The target is an acylphosphatase from the Dothideomycetes, a member of a family of small enzymes that hydrolyse acyl phosphates.

Target sequence: MTSKRISYTVKGEVQGVSFRYYTCKEARKVGVTGFVTNASDGTVQGEAQGDENAIEDFLHYLHKGPSAASVTGVEQSDMATKADENGFSQK

The site spans a helical face, the neighbouring β-strands and a connecting loop. The binder is a nanobody (VHH) of 116 residues.

Starting design: QVQLQESGGGLVQAGGSLRLSCVASGRISDRNFMVWFRQAPGKERKFVAAILRGKTSYAESVKGRFTISRDNAKNTVHLQMNSLKPEDTAVYYCHSYSALYSKSYWGKGTQVTVSS

Both chains are numbered sequentially, without an antibody numbering scheme. On the target, the helical part of the site runs from Glu52 to Lys64, the loop includes Ser67, and the strands supply Lys4, Val71 to Gly73 and Gln76 to Asp78. The structures and outcomes described here all come from computation, and none has been measured in the laboratory. Each mutant is made from, and compared with, the best design so far, called the baseline.

The first mutation, V35Q in CDR1, is predicted to destabilize the complex severely. The binder's Val35 only grazes the target's His63, and with glutamine the model finds no reliable binding arrangement. A longer, polar side chain may be hard to accommodate here, though so slight a contact explains little.

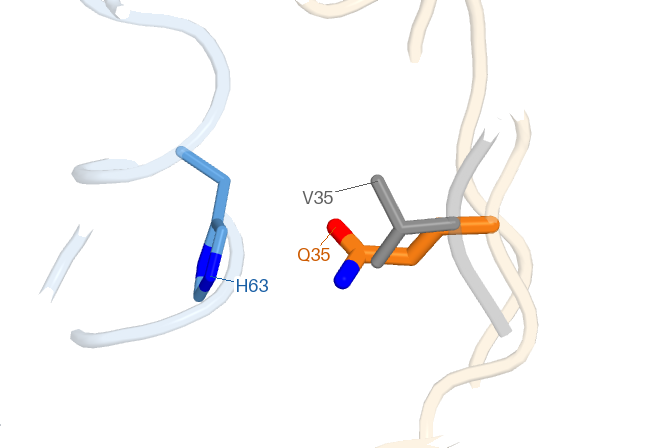
V35Q near the target's His63, with the old side chain in gray, the new one in orange and target residues in blue. These views use one predicted model apiece and draw its polar contacts as dashes; the text counts only contacts that most of the models share.

The CDR2 mutant L52A underperforms in silico. Leucine rests against the target's Glu56 and His60, whereas alanine hardly reaches His60. The binder's Arg53 gains a hydrogen bond to the backbone of target Asn53, but its Ala99 and Leu100 lose contacts. The shorter side chain probably leaves the helix poorly covered.

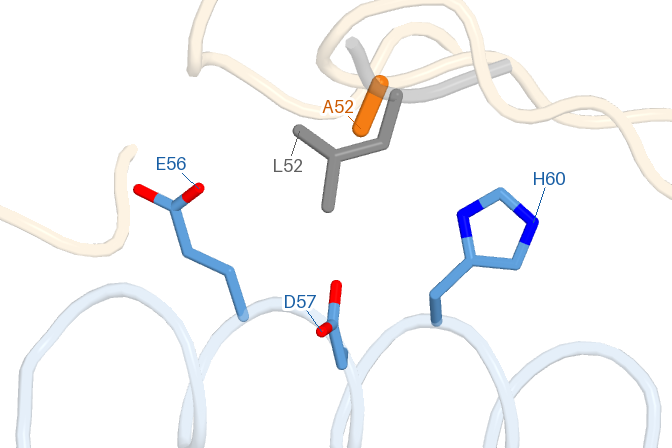
L52A beside the target's Glu56, Asp57 and His60.

L100R, in CDR3, is predicted to improve binding. Leucine merely lies against the target's Glu52, while arginine forms a salt bridge with it, plausibly a better use of an acidic neighbour. The binder's Phe37 and Tyr97 gain packing on target His63 and Leu59, respectively, and the backbone hydrogen bond of its Ala99 moves from target Gln76 to Lys4. This mutant becomes the baseline.

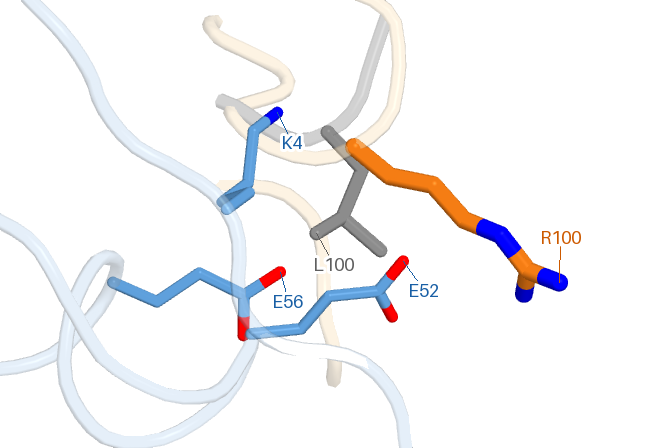
L100R with the target's Lys4, Glu52 and Glu56.

With T56P and S102P together, the modelled interaction gets weaker. The binder's Thr56 brushes target His60 and its Ser102 hydrogen-bonds to target Asp78, but neither proline keeps a steady contact. Some packing on the target's Leu59, His63 and Lys64 also disappears. The missing hydroxyl at 102 or a constrained backbone in either loop could be responsible.

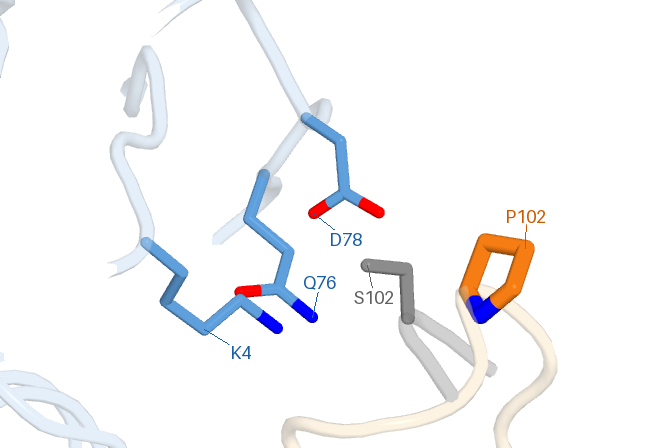
S102P near the target's Lys4, Gln76 and Asp78.

The double mutant R53I and Y97W is expected to be a much weaker binder. In the baseline, the binder's Arg53 forms salt bridges with target Glu56 and Asp57, and its Tyr97 lies against target Leu59 and Gln76, hydrogen-bonding to the latter. The mutant cannot be placed with confidence. Isoleucine removes the charge and tryptophan adds bulk without the hydroxyl, so either may be at fault.

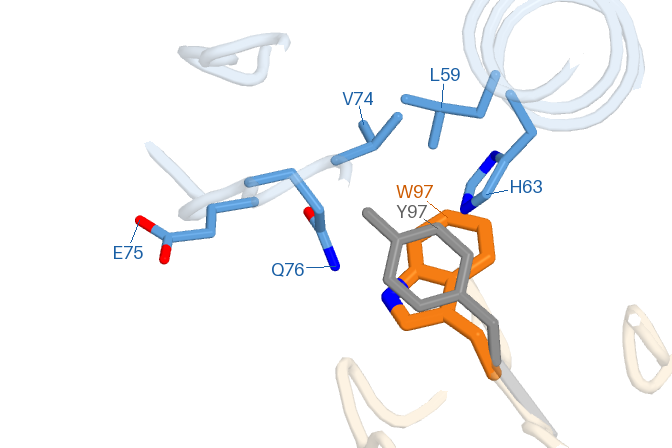
Y97W among the target's Leu59, His63 and Gln76.

Changing the same positions with R53H and Y97R is predicted to impair binding greatly. The binder's His53, shorter and mostly uncharged, scarcely meets target Glu56 and forms no salt bridge. Its Arg97 keeps the contacts with target Gln76 and adds a hydrogen bond to the backbone of Val74, but leaves Leu59. The new bond apparently cannot offset the losses, whose separate costs are unknown.

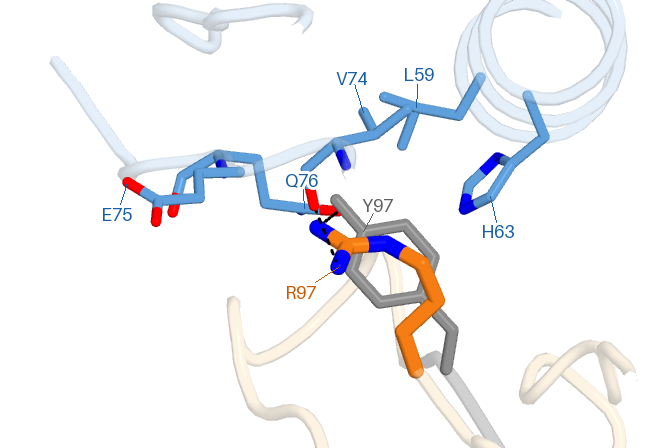
Y97R with the target's Leu59, Val74 and Gln76.

A50M combined with L52F underperforms by a wide margin in silico. The binder's Ala50 sits at the fringe of target His60, and its Leu52 fits against target Glu56, Asp57 and His60. With both enlarged, no convincing complex emerges, which suggests crowding against the helix without showing which residue causes it.

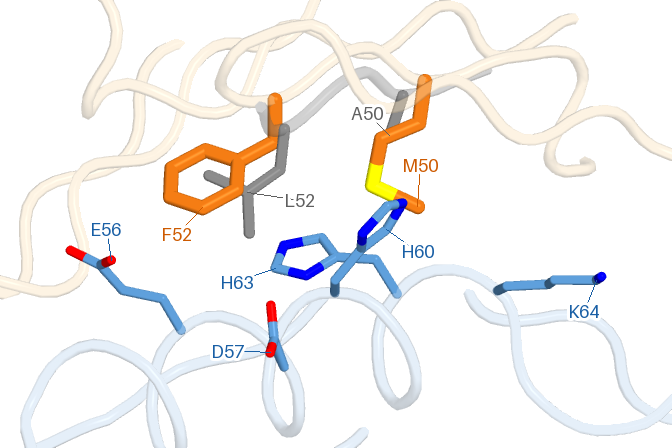
A50M and L52F facing the target's Glu56, Asp57, His60 and His63.

R100P is predicted to destabilize the complex strongly. The salt bridge to target Glu52 disappears, and proline only skims Lys4, Glu52 and Asp78 on the target. This supports a role for the positive charge, although proline may also distort CDR3.

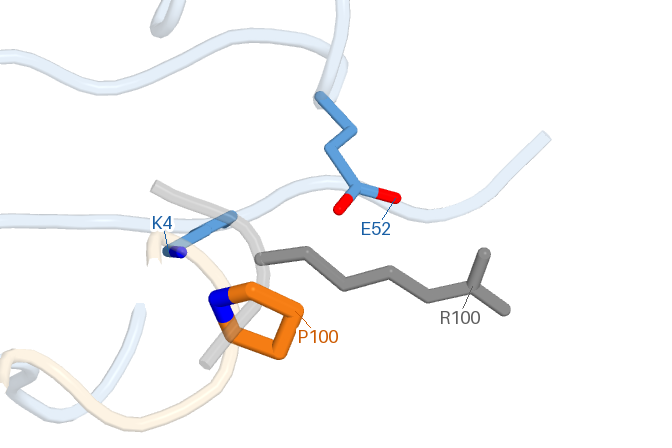
R100P near the target's Lys4 and Glu52.

K55S leaves predicted binding essentially unchanged, and the baseline stays. Here the binder's Lys55 makes only glancing contact with target His60, as serine does with His60 and Lys64. Changes elsewhere seem to balance: for example, the binder's Tyr97 gains a hydrogen bond to target Asp78, while its Arg53 loses the salt bridge to target Glu56.

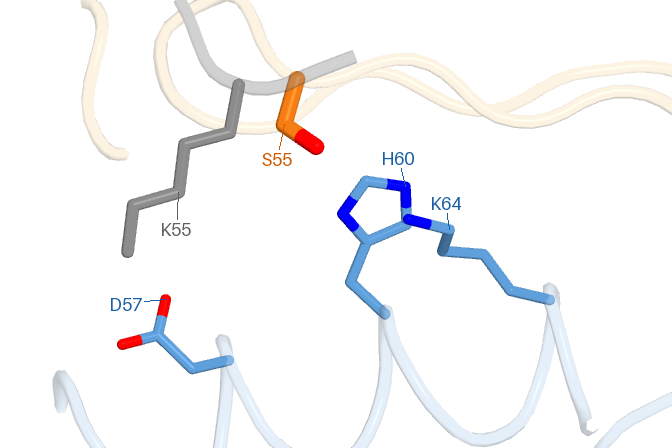
K55S beside the target's Asp57, His60 and Lys64.

When R53T is paired with S102K, the modelled interaction gets far weaker. The mutations remove the binder's salt bridges to target Glu56 and Asp57 and the serine that hydrogen-bonds to target Asp78, and the binding mode becomes uncertain. Every mutant lacking Arg53 has fared badly, which points to its charge, but each carries a second mutation.

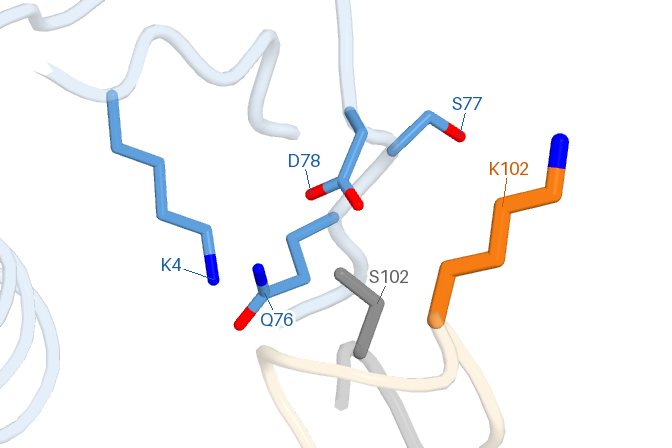
S102K near the target's Lys4, Gln76 and Asp78.

F33R with L52H is expected to give a far weaker binder. The binder's Phe33 covers target Leu59 and His60, next to the stretch of helix covered by its Leu52. Once both are polar, the model no longer settles on a complex. This face probably needs hydrophobic cover, although the two effects cannot be separated.

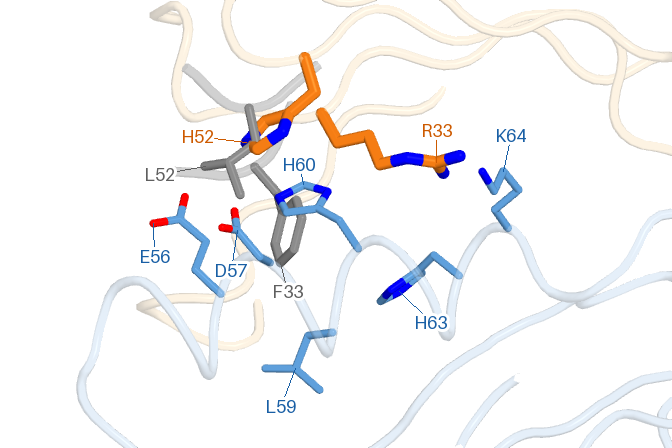
F33R and L52H opposite the target's Glu56, Leu59, His60 and His63.

S102Y is predicted to impair binding. Tyrosine spreads over the target's Lys4, Ile6 and Asp78 but gives up serine's hydrogen bond to Asp78, and the binder's Ser57 loses its packing on target Lys64. A bulky ring seems to suit this partly charged spot less well than a small polar group, despite its wider contact.

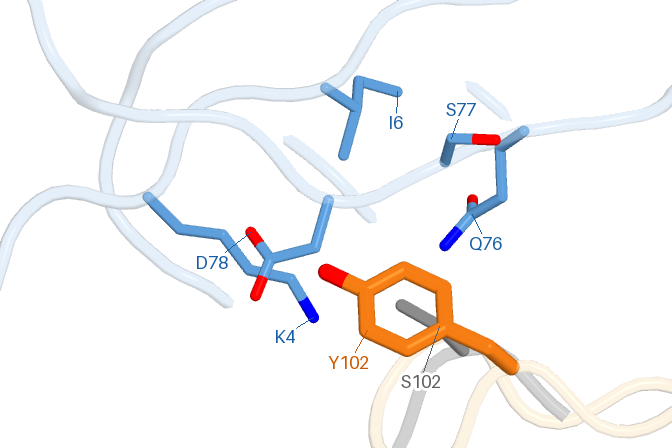
S102Y against the target's Lys4, Ile6 and Asp78.

The single mutant Y97T also underperforms in silico. Threonine only just reaches the target's His63 and Gln76, losing tyrosine's packing on Leu59 and Gln76 and its hydrogen bond. Gains by the binder's Arg100 and Ser102 do not compensate. The tyrosine ring appears well sized to span the gap between helix and strand.

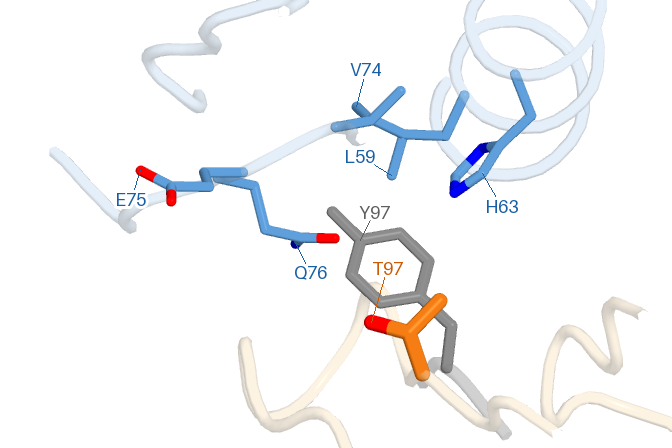
Y97T among the target's Leu59, His63 and Gln76.

Together, A99V and S102N are predicted to stabilize the complex, and both enter the baseline. The binder's Ala99 touches target Glu56 and makes a backbone hydrogen bond to target Lys4; valine nestles against Lys4, Ile55 and Glu56, though that bond is not seen. The binder's Asn102 retains only a faint contact with target Asp78, and its Tyr97 slips off target Leu59. Better filling by valine is a plausible explanation, but neither mutation is tested alone.

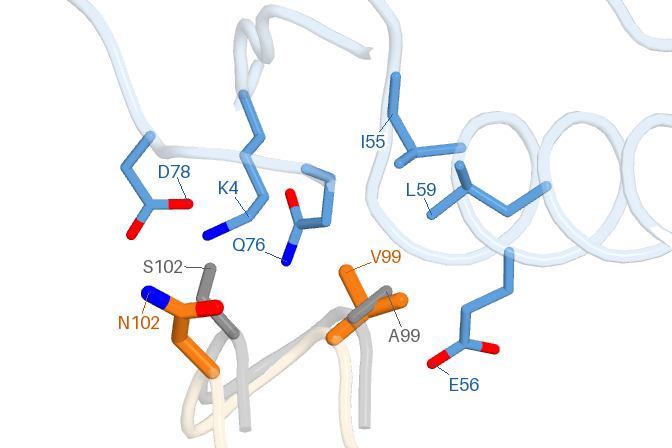
A99V and S102N with the target's Lys4, Ile55, Glu56 and Asp78.

With D30P in CDR1, the modelled interaction gets stronger, and the proline is carried forward. Neither residue touches the target consistently, so direct contacts do not explain the result. The binder's Leu52 and Tyr97 gain packing on target Asp57 and Leu59, respectively, while its Phe33 leaves target Glu56. Proline may steady the loop, or removing a negative charge may help near an acidic helix.

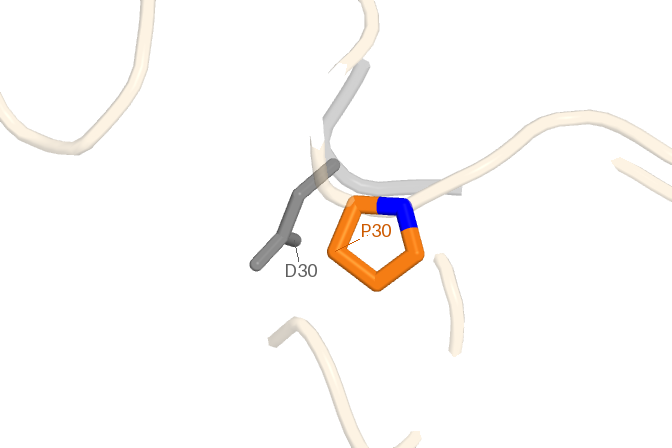
D30P, with no target residue close enough to be drawn.

S57L, in CDR2, outperforms the baseline by a large margin in silico and replaces it. Serine hydrogen-bonds to the target's His60 and touches Lys64; leucine gives up the bond and packs against both. Covering the histidine ring and the lysine's hydrocarbon stem is apparently worth more than that polar contact. The binder's Ser104 also gains a hydrogen bond to target Gln76.

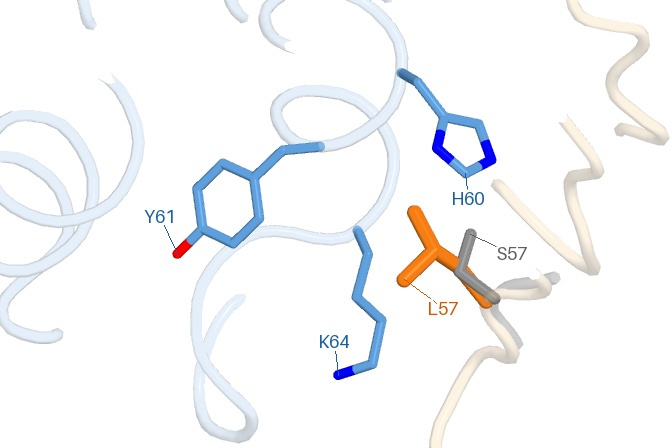
S57L against the target's His60, Tyr61 and Lys64.

N32S together with N102I is predicted to impair binding severely. The binder's Ser32 loses asparagine's marginal contact with target Glu56. At 102, asparagine now rests on target Asp78, and isoleucine extends this contact to Ser77. However, the binder's Val99 and Ser104 lose their hydrogen bonds to target Lys4 and Gln76, and its Phe47 no longer packs on target Val71. A hydrophobic group beside Asp78 may unsettle CDR3, but N32S could equally contribute.

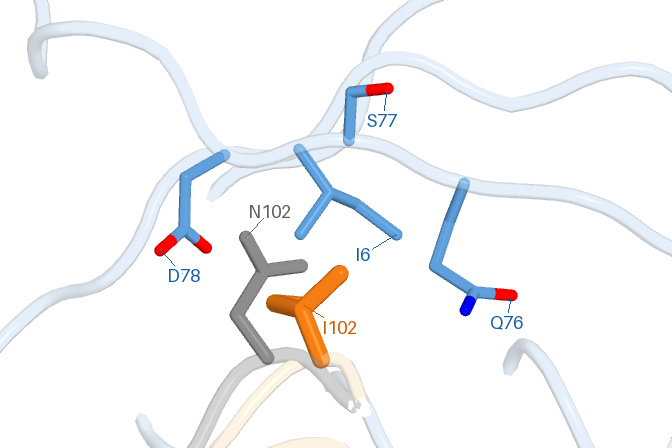
N102I near the target's Gln76, Ser77 and Asp78.

The V99I mutant is expected to be a weaker binder. Isoleucine reproduces valine's contacts in this baseline: a backbone hydrogen bond to target Lys4 and packing on Lys4, Glu52, Ile55 and Glu56. Elsewhere the binder gains some polar contacts, but its Phe37 loses target His63 and Gly73, and its Leu52 loses target Asp57. The extra carbon may overfill the space and shift the binder slightly.

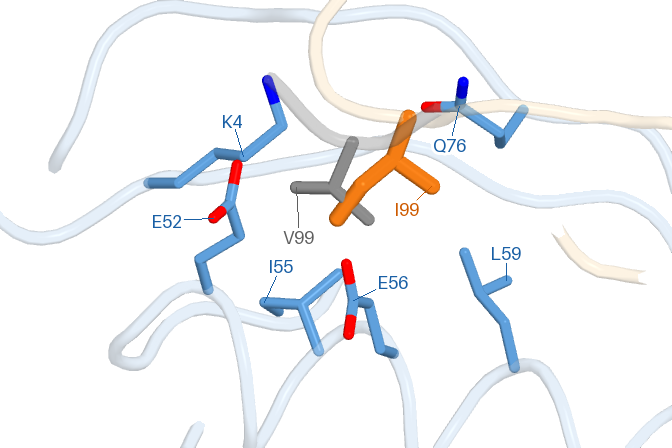
V99I among the target's Lys4, Glu52, Ile55 and Glu56.

The best design overall carries D30P, S57L, A99V, L100R and S102N. It is predicted to bind far better than the starting design, and its interface is modelled with confidence.

Final design: QVQLQESGGGLVQAGGSLRLSCVASGRISPRNFMVWFRQAPGKERKFVAAILRGKTLYAESVKGRFTISRDNAKNTVHLQMNSLKPEDTAVYYCHSYSVRYNKSYWGKGTQVTVSS

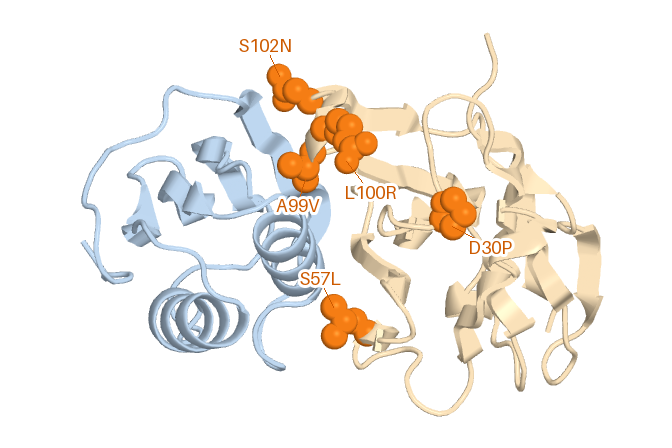
The final complex, with the target in pale blue, the binder in pale orange and the side chains that differ from the start as orange spheres.

Against this target, the predictions favor positive charge at the acidic end of the helix. The binder's Arg100 pairs with target Glu52, its Arg53 with Glu56 and Asp57, and its Arg31 with Glu56. Only Arg100 is tested in isolation, and the binder's Lys55 appears dispensable. Further along the helix, the predictions favor hydrophobic cover, with the binder's Phe33, Leu52 and Leu57 spread over target Leu59, His60, His63 and Lys64. The framework residues Phe37 and Phe47, never mutated, extend this cover to the strand at target Val71 and Gly73.

Between helix and strands, the preferred CDR3 has tyrosine at 97, reaching target Leu59 and Gln76, valine at 99, against target Lys4 and Ile55, and a small polar residue at 102, beside target Asp78. Proline is favored at binder position 30, outside the direct interface. The changes to avoid are shortening the binder's Leu52 or Tyr97, placing glutamine at 35 or proline at 100, and adding bulk at 102 or beyond valine at 99. On the less certain evidence of paired mutations, the predictions also argue against removing Arg53, enlarging 50 and 52 together, or making 33 and 52 polar.